Edits to a nanobody directed against a Bacillaceae thioredoxin

Target, thiol reductase thioredoxin from Bacillaceae: MNEWTREKLLEEIEGEETLSVVYFYTPMCGTCGLASKMLNITKELFPNLVFGQIDVNYARELALKWEIESVPCVIVFYKGKLLEKKYALQSVEHLYHWFNELQSKIN

Starting nanobody (both chains numbered sequentially): QVKLEESGGGSVQAGGSLRLSCAASGHTFRIIVAGWFRQVPGKEREGVARIFVSDGSTWYADSVRDRFTISQDNAKNTVYLQMNSLKLEDTAIYYCTLLIRSRSSDPNAPFVWGQGTQVTVSS

The predicted pose of the binder on its target:
């Protein structure tokens, strides 16, 4: 997944054609490595979605705005609006179902 | 490891049909998700259809909805893409992709990709 600055993140979530999936992490997070691995696998099934990641320490005001309480955290945006947010990234299979369901809803 | 054999591509006139096949073989594995992707040279690859094997749920790109059908034969570890009412814009290289789970090699083994099958639709 591409590493985003705060400014790049704000630009990408305004996309009107598809969902934007944003992964929030910190380098000190013990479980973020597994979450990142699962997301990188899952994203290959969704070439029509936009994926990016950001170290939450460089986006503290956005973490407050979106009420990010812990990492790893994944937020899905559509047309600049928070559609859903999840902390429990249980498996590639669960991520697949989640993104597939959301992709079907915006049709 | 798991190997893929793709077949069914070729040339067809607009309005025609083709059936792509993707057969997986190898030591003990399960197919979790099967999908078809396509790419026109010089353009981004796009998803065409996907199926979640355990419950049969499907997804289709809007451009192929109601014309293409993804299906599976778990006994043969084979996935099919039935393409009906083909249009000129369906011309592309089609790739089969399987997300697998295997206990014998790597429980996180991600994907097996096909070599690509050309589909050409002419008027």
């Amino acid at each position: 997944m591409n590493e985003w600055t705060r400014e790049k993140l704000l630009e990408e979530i305004e996309g009107e054609e598809t969902l934007s999936v944003v992964y929030f992490y910190t380098p000190m997070c013990g479980t973020c490595g597994l979450a990142s691995k699962m997301l990188n696998i899952t994203k290959e099934l969704f070439p029509n979605l936009v994926f990016g990641q950001i170290d939450v320490n460089y986006a503290r005001e956005l973490a407050l705005k979106w009420e990010i309480e812990s990492v790893p955290c994944v937020i899905v945006f559509y047309k600049g609006k928070l559609l859903e947010k999840k902390y429990a990234l249980q498996s590639v299979e669960h991520l697949y179902h989640w993104f597939n369901e959301l992709q079907s809803k915006i049709n | 490891q798991v190997k893929l054999e793709e077949s069914g591509g070729g040339s067809v006139q607009a309005g025609g049909s083709l059936r792509l096949s993707c057969a997986a073989s190898g030591h003990t594995f399960r197919i979790i998700v099967a999908g078809w992707f396509r790419q026109v040279p010089g353009k981004e690859r796009e998803g065409v259809a996907r199926i979640f094997v355990s419950d049969g749920s499907t997804w289709y790109a809007d451009s192929v909805r109601d014309r293409f059908t993804i299906s599976q034969d778990n006994a043969k570890n084979t996935v099919y893409l039935q393409m009906n009412s083909l249009k000129l814009e369906d011309t592309a290289i089609y790739y089969c992709t399987l997300l697998i789970r295997s206990r014998s090699s790597d429980p996180n083994a991600p994907f097996v990709w096909g070599q690509g099958t050309q589909v050409t639709v002419s008027s």

All structures and changes in binding were computed, and none was measured.

1. When introduced into the starting binder, Phe52Leu and Asn108Asp were predicted to improve binding. In CDR2, Leu52 kept the contacts that phenylalanine had made with target Glu93, Tyr96 and His97. In CDR3, Asn108 had only grazed target Lys37 and Ile41, whereas the negatively charged Asp108 formed a salt bridge with Lys37. Binder Ser54 also gained a hydrogen bond to target Glu93. The charge pair was a plausible source of the gain, although neither edit was tested alone. This mutant became the incumbent.

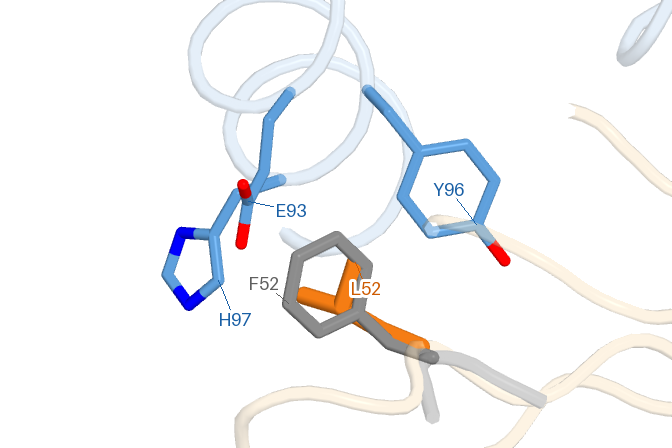
Phe52Leu beside target Glu93, Tyr96 and His97, with the old side chain gray, the new one orange and target residues blue. The close-ups each come from a single predicted structure, whose polar contacts are dashed; the discussion ignores those that don't recur across predictions.

2. Engineered into the incumbent, Val33Asn and Phe111Asn greatly loosened predicted binding, and the binder could not be placed reliably. Val33 in CDR1 had rested against target Leu45 and Tyr96, and Phe111 in CDR3 against target Ile41, Glu44 and Leu45. Polar amides were probably poor covers for this largely nonpolar surface.

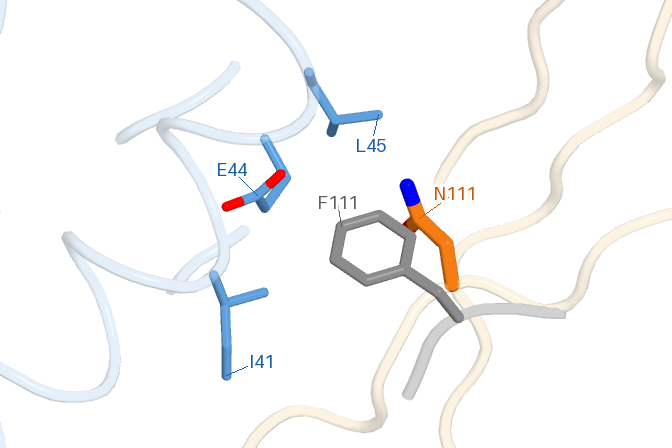
Phe111Asn laid onto the earlier design's pose, with target Ile41, Glu44 and Leu45.

3. With Ile51Pro, Ser54Tyr, Thr58Ile and Phe111Asn, the modelled complex seemed far more loosely bound, and its arrangement was uncertain. In CDR2, Ile51 and Thr58 had only brushed target Tyr96 and Asn100, respectively, while Ser54 had hydrogen-bonded to target Glu93. Proline may have distorted the backbone, but the recurring loss of the hydrophobic side chain at 111 was also suspect.

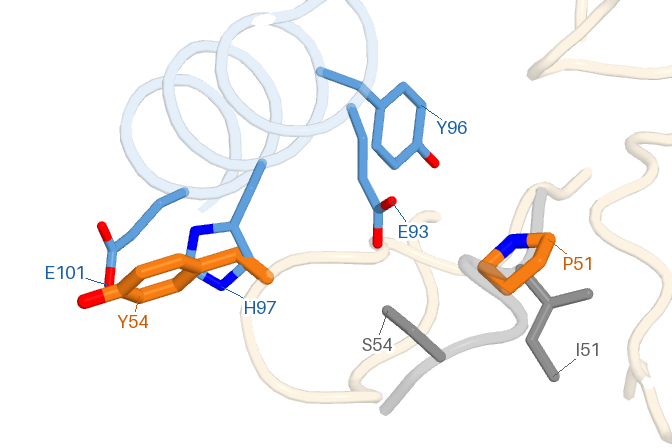
Ser54Tyr and Ile51Pro laid onto the earlier design's pose, with target Glu93, Tyr96, His97 and Glu101.

4. With Phe111Leu introduced, the predicted affinity rose. Leucine retained the contacts with target Glu44 and Leu45 but not Ile41. Elsewhere, binder Val33 lost contact with target Leu45, and binder Ser54 and Trp59 lost hydrogen bonds to target Glu93 and Gln103. These losses did not explain the gain; a smaller side chain that remained hydrophobic may simply have fitted better. The edit was carried forward.

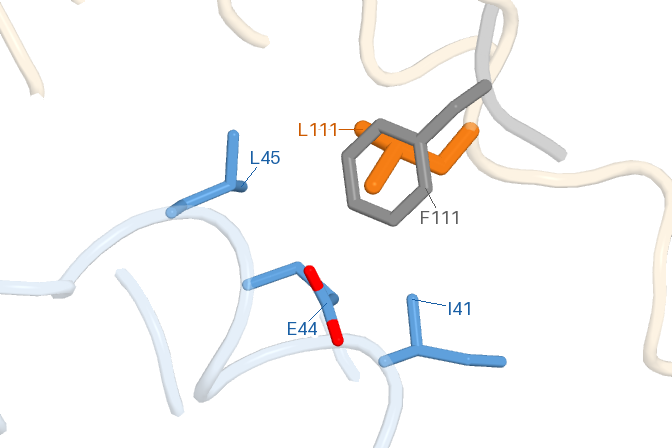
Phe111Leu beside target Ile41, Glu44 and Leu45.

5. The mutant carrying Leu52Ile, Ser57Ile, Leu99Tyr and Pro110Val looked like a much worse binder than the incumbent in the prediction, which gave no dependable placement. Leu52 had lain against target Tyr96 and His97, and CDR3 Leu99 against target Leu45 and Val92. Ser57 and Pro110 had only skimmed target Asn100 and Ile41. A bulky tyrosine may have crowded the aliphatic contact at 99, although its effect was not isolated.

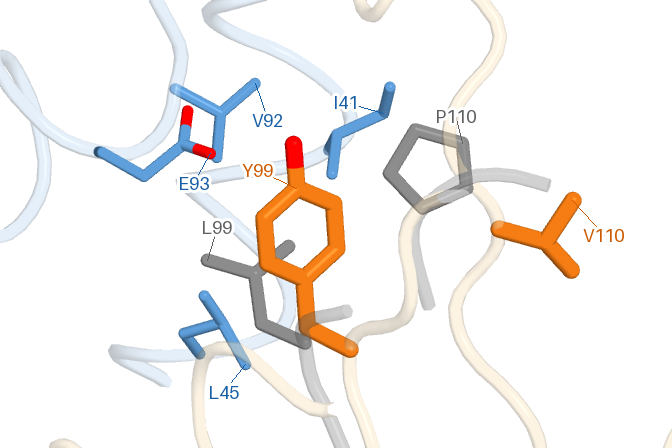
Leu99Tyr and Pro110Val with target Ile41, Leu45, Val92 and Glu93.

6. Checked in silico, Arg101Asn with Leu111Arg looked like a large downgrade, leaving the binding mode unresolved. The first edit removed the CDR3 arginine that had formed a salt bridge with target Glu93. The second placed a charge where leucine had covered target Glu44 and Leu45. Any attraction to Glu44 apparently failed to offset the lost contacts.

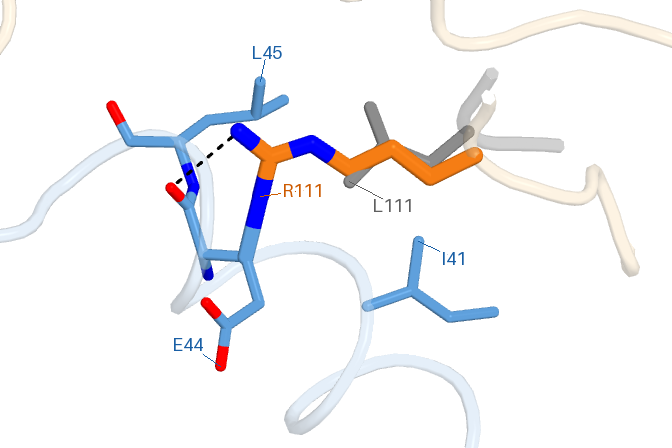
Leu111Arg beside target Ile41, Glu44 and Leu45.

7. When introduced together, Ser104Ala and Pro110Glu improved computed binding. Neither new CDR3 residue touched the target consistently, and only Pro110 had done so before, lightly, at target Ile41. Binder Val33 regained target Leu45, and binder Trp59 lay against and hydrogen-bonded to target Gln103. Meanwhile, binder Leu52 lost target His97, and binder Arg101 lost its salt bridge with target Glu93. The benefit may have been indirect, through the shape of the loop. Both edits entered the incumbent.

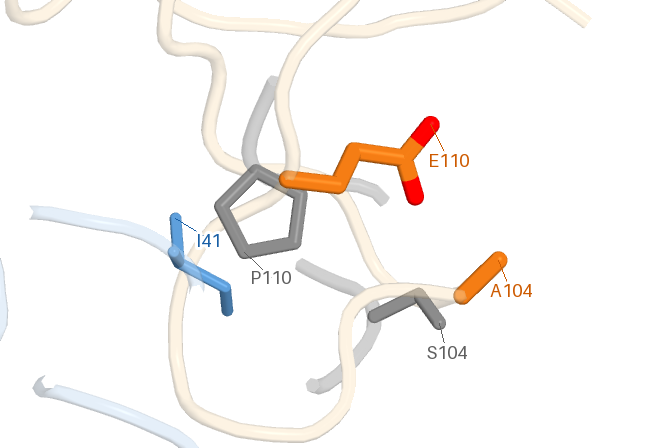
Pro110Glu and Ser104Ala with target Ile41.

8. Engineered into the incumbent, Arg50Ser, Leu52Phe, Asp108Asn and Ala109Arg sharply loosened predicted binding, and no credible complex emerged. Arg50 in CDR2 had hydrogen-bonded to the backbone of target Leu45 and to Tyr96, Asn100 and Gln103, while lying along Leu45, Phe46 and Tyr96. Serine was presumably too short to replace this network. Arg109 also put a charge where alanine had met target Val92. The other edits restored starting residues, at a time when Leu52 touched target Tyr96 and Asp108 had no stable partner.

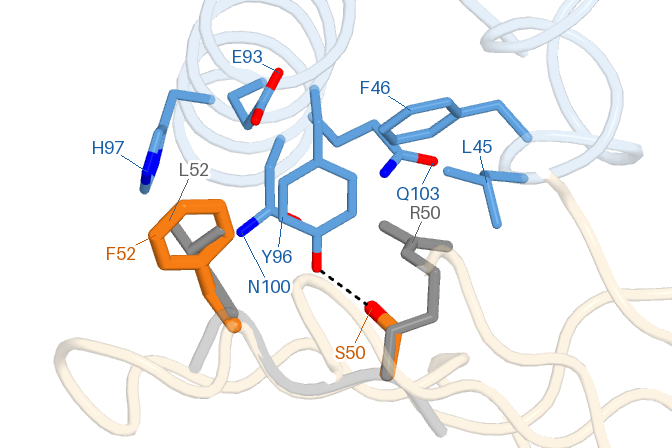
Arg50Ser and Leu52Phe with target Leu45, Phe46, Glu93, Tyr96, His97, Asn100 and Gln103.

9. With Leu52Arg, the modelled complex seemed about as tightly bound as before. Arginine kept leucine's contact with target Tyr96, added contact and a hydrogen bond with His97, and formed a salt bridge with Glu93. The cost of desolvating and ordering a long charged side chain may have cancelled these additions. The incumbent retained leucine.

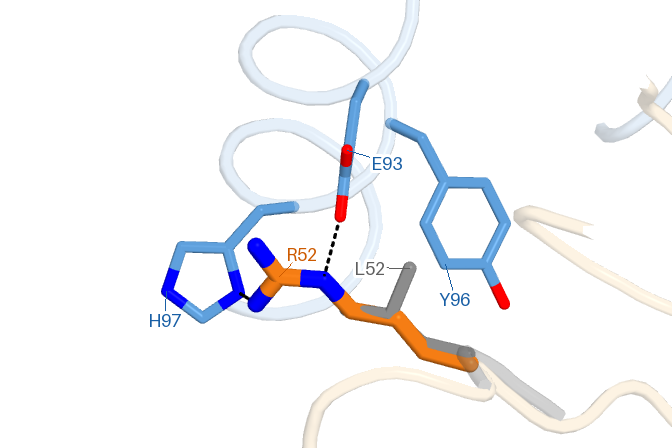
Leu52Arg beside target Glu93, Tyr96 and His97.

10. With Asp108His and Leu111Phe introduced, the predicted affinity fell steeply. Neither residue at 108 held a stable contact, and Phe111 met the same target residues as leucine then did: Ile41, Glu44 and Leu45. Binder Leu99 shifted from target Leu45 to Ile41, and binder Arg50 lost its hydrogen bond to target Gln103. The direction agreed with the preference for leucine in mutant 4, although removing the negative charge at 108 may also have contributed.

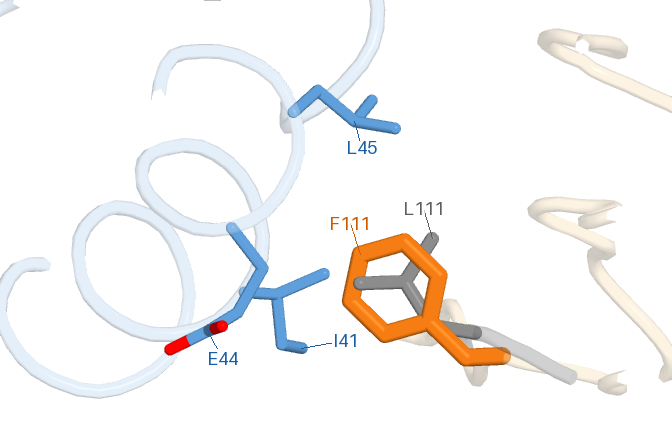
Leu111Phe beside target Ile41, Glu44 and Leu45.

11. The Val33Gly, Ala109Trp mutant looked like a far worse binder than the incumbent when modelled. Glycine gave up valine's contacts with target Leu45 and Tyr96. Trp109 reached beyond target Val92 to Met38, Ser91 and Glu93, hydrogen-bonding to the last. The backbone of binder Ile51 gained a hydrogen bond to target Tyr96 as binder Arg50 lost its own, and binder Leu52 regained target His97. The added contacts apparently could not make up for a gap at 33, or the large indole itself disturbed the fit.

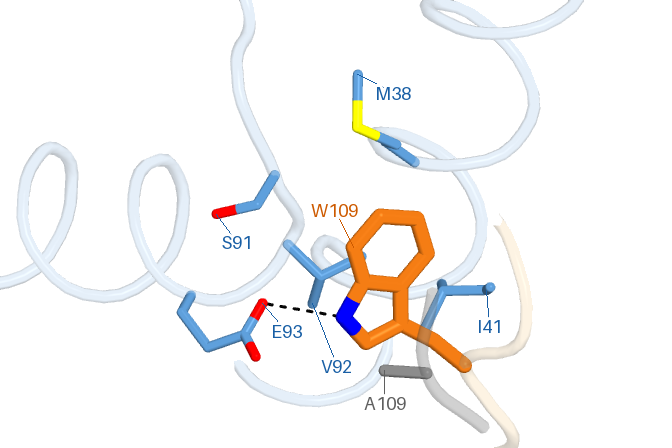
Ala109Trp with target Met38, Ile41, Ser91, Val92 and Glu93.

12. Checked in silico, Ile32Val looked essentially neutral. Both side chains at this CDR1 position rested against target Glu93, suggesting that the extra carbon of isoleucine contributed little. The incumbent was unchanged.

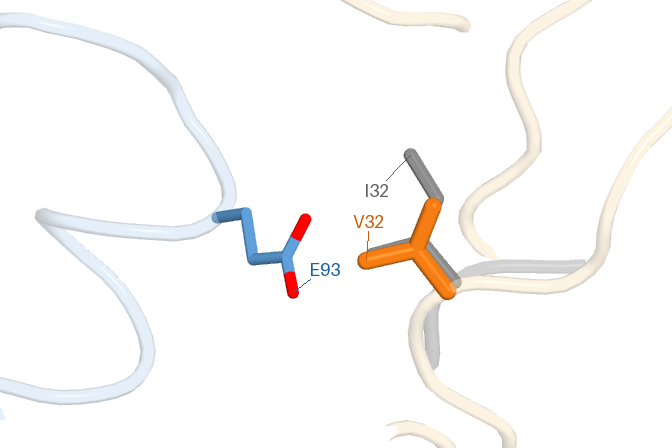
Ile32Val beside target Glu93.

13. When introduced into the incumbent, Val33Asp and Ser54Thr were predicted to impair binding severely, and the binder's position was left in doubt. Threonine retained a hydroxyl like the one with which Ser54 had bonded to target Glu93. Aspartate, however, brought a charge to the nonpolar contact with target Leu45 and Tyr96. It was the likelier cause, in keeping with the mutants bearing asparagine or glycine at 33.

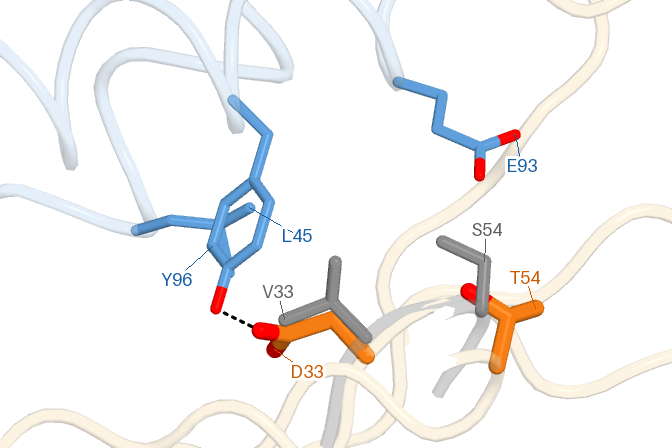
Val33Asp and Ser54Thr with target Leu45, Glu93 and Tyr96.

14. Engineered into the incumbent, Arg50Tyr and Trp59Leu markedly loosened computed binding, with no trustworthy orientation of the binder. Both original CDR2 residues had hydrogen-bonded to target Gln103, which Trp59 had also lain against. Leucine could not supply such a bond, and tyrosine was unlikely to reproduce the wider network of Arg50.

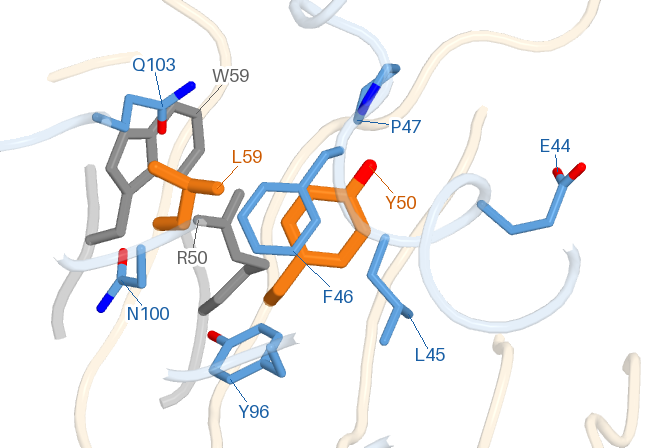
Arg50Tyr and Trp59Leu with target Glu44, Leu45, Phe46, Pro47, Tyr96, Asn100 and Gln103.

15. With Arg50Tyr alone, the predicted complex seemed much more loosely bound. Tyrosine kept the hydrogen bond to the target Leu45 backbone and still lay against Leu45 and Tyr96. It lost the contact with Phe46 and the hydrogen bonds to Tyr96, Asn100 and Gln103, and binder Trp59 also lost its bond to Gln103. A single hydroxyl apparently could not replace a guanidinium group able to donate in several directions.

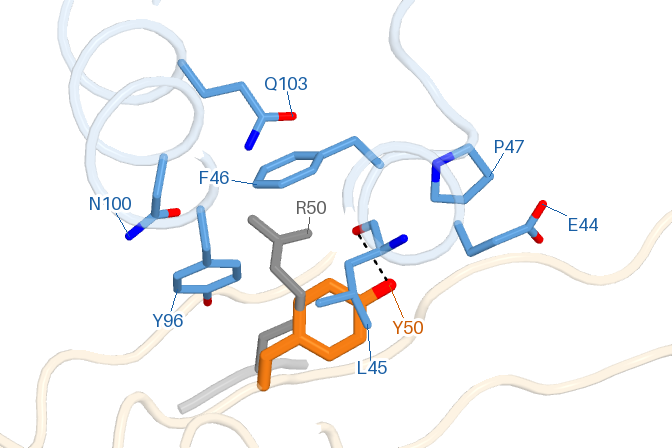
Arg50Tyr with target Glu44, Leu45, Phe46, Pro47, Tyr96, Asn100 and Gln103.

16. With Ile32Val, Arg101Val, Pro107Asp and Ala109Pro introduced, the computed affinity rose. Val32 kept the contact with target Glu93, and Val101 grazed target Val92 where arginine had no longer held a partner. Asp107 exchanged proline's contacts with target Met38 and Ile41 for slight ones with Leu34 and Lys37. Pro109 extended alanine's contact with target Val92 to Lys37 and Ile41, and may have stiffened CDR3. Binder Arg50 and Trp59 lost packing against target Leu45 and Gln103, respectively. Since Ile32Val had been neutral alone, the gain probably arose among the CDR3 edits. All four were carried forward.

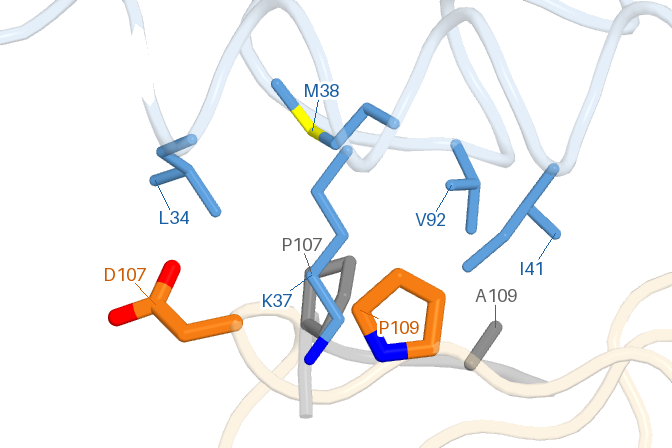
Ala109Pro and Pro107Asp with target Leu34, Lys37, Met38, Ile41 and Val92.

17. The Asp108Glu, Leu111Arg mutant was predicted to be a much worse binder than the incumbent, and it had no well-defined binding mode. Asp108 had again been paired with target Lys37, and glutamate preserved its charge while lengthening the side chain. Arginine in place of the leucine covering target Glu44 and Leu45 was the more probable cause, echoing mutant 6.

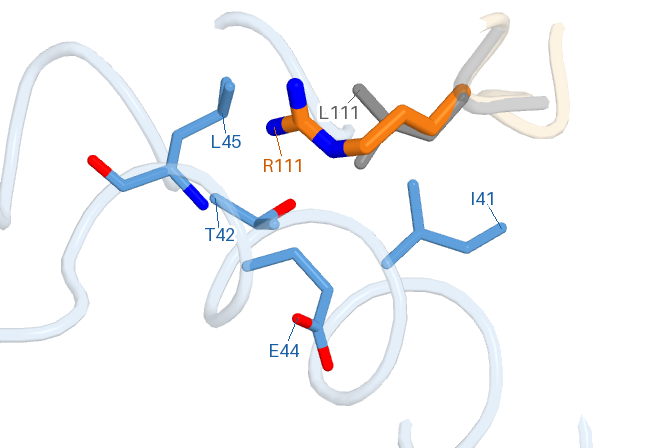
Leu111Arg laid onto the earlier design's pose, with target Ile41, Thr42, Glu44 and Leu45.

18. Checked in silico, Val32Ala appeared to make little difference. Alanine still touched target Glu93. Binder Leu99 gained contact with target Ile41, while binder Arg50 and Ser54 lost hydrogen bonds to target Gln103 and Glu93. Position 32 thus seemed tolerant of smaller side chains, and the incumbent kept valine.

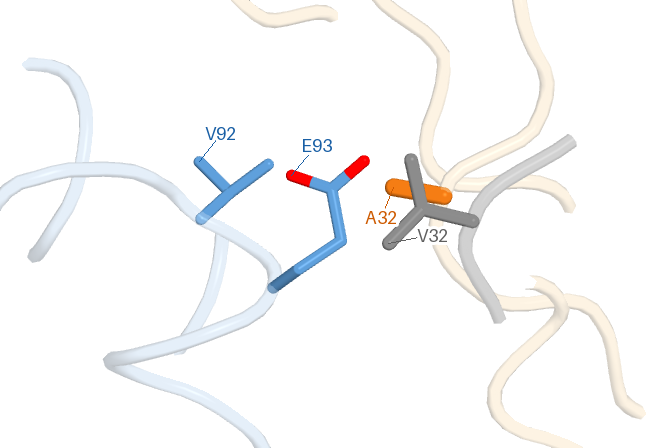
Val32Ala beside target Val92 and Glu93.

19. When introduced into the incumbent, Val32Pro and Asp108Gly impaired predicted binding. Pro32 maintained contact with target Glu93, and binder Leu52 gained target His97, but Gly108 lost the salt bridge with target Lys37. That loss was a plausible cause, although both edits could also have altered loop conformation.

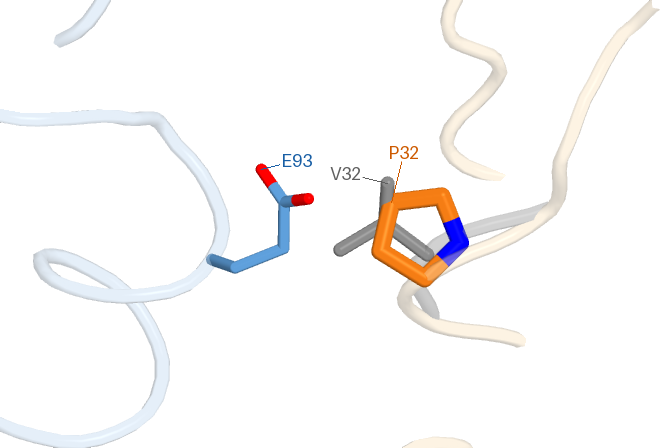
Val32Pro beside target Glu93.

The best design overall was mutant 16, which was predicted to bind far better than the starting nanobody, with a confidently modelled interface. It carried Ile32Val, Phe52Leu, Arg101Val, Ser104Ala, Pro107Asp, Asn108Asp, Ala109Pro, Pro110Glu and Phe111Leu.

Final sequence: QVKLEESGGGSVQAGGSLRLSCAASGHTFRIVVAGWFRQVPGKEREGVARILVSDGSTWYADSVRDRFTISQDNAKNTVYLQMNSLKLEDTAIYYCTLLIVSRASDDDPELVWGQGTQVTVSS

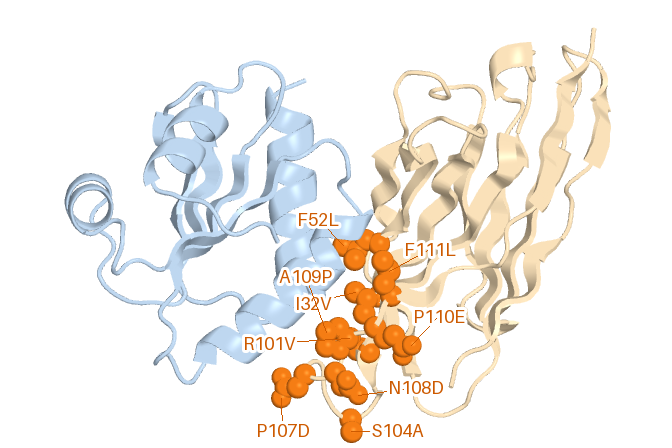
The whole final complex, with the target pale blue, the binder pale orange and side chains that differ from the start as orange spheres.

The predictions favored a binder that surrounded target Leu45 with hydrophobic side chains: Val33, Leu99, Leu111 and the unedited framework residue Phe37. Leucine was preferred to phenylalanine at 111. Arg50 was the best-supported polar requirement, linking the target Leu45 backbone with Tyr96, Asn100 and Gln103. The favored CDR3 also placed a compact Pro109 against target Lys37, Ile41 and Val92 and an acidic Asp108 opposite Lys37, although neither edit was isolated. Near target Glu93, to which binder Ser54 hydrogen-bonded, there was more latitude: position 32 accepted isoleucine, valine or alanine, and position 52 leucine or arginine. The predictions disfavored replacing Arg50, as well as every mutant with a polar or charged residue at 33 or 111 or glycine at 33. Added contacts at 52 or 109 did not in themselves ensure better predicted binding.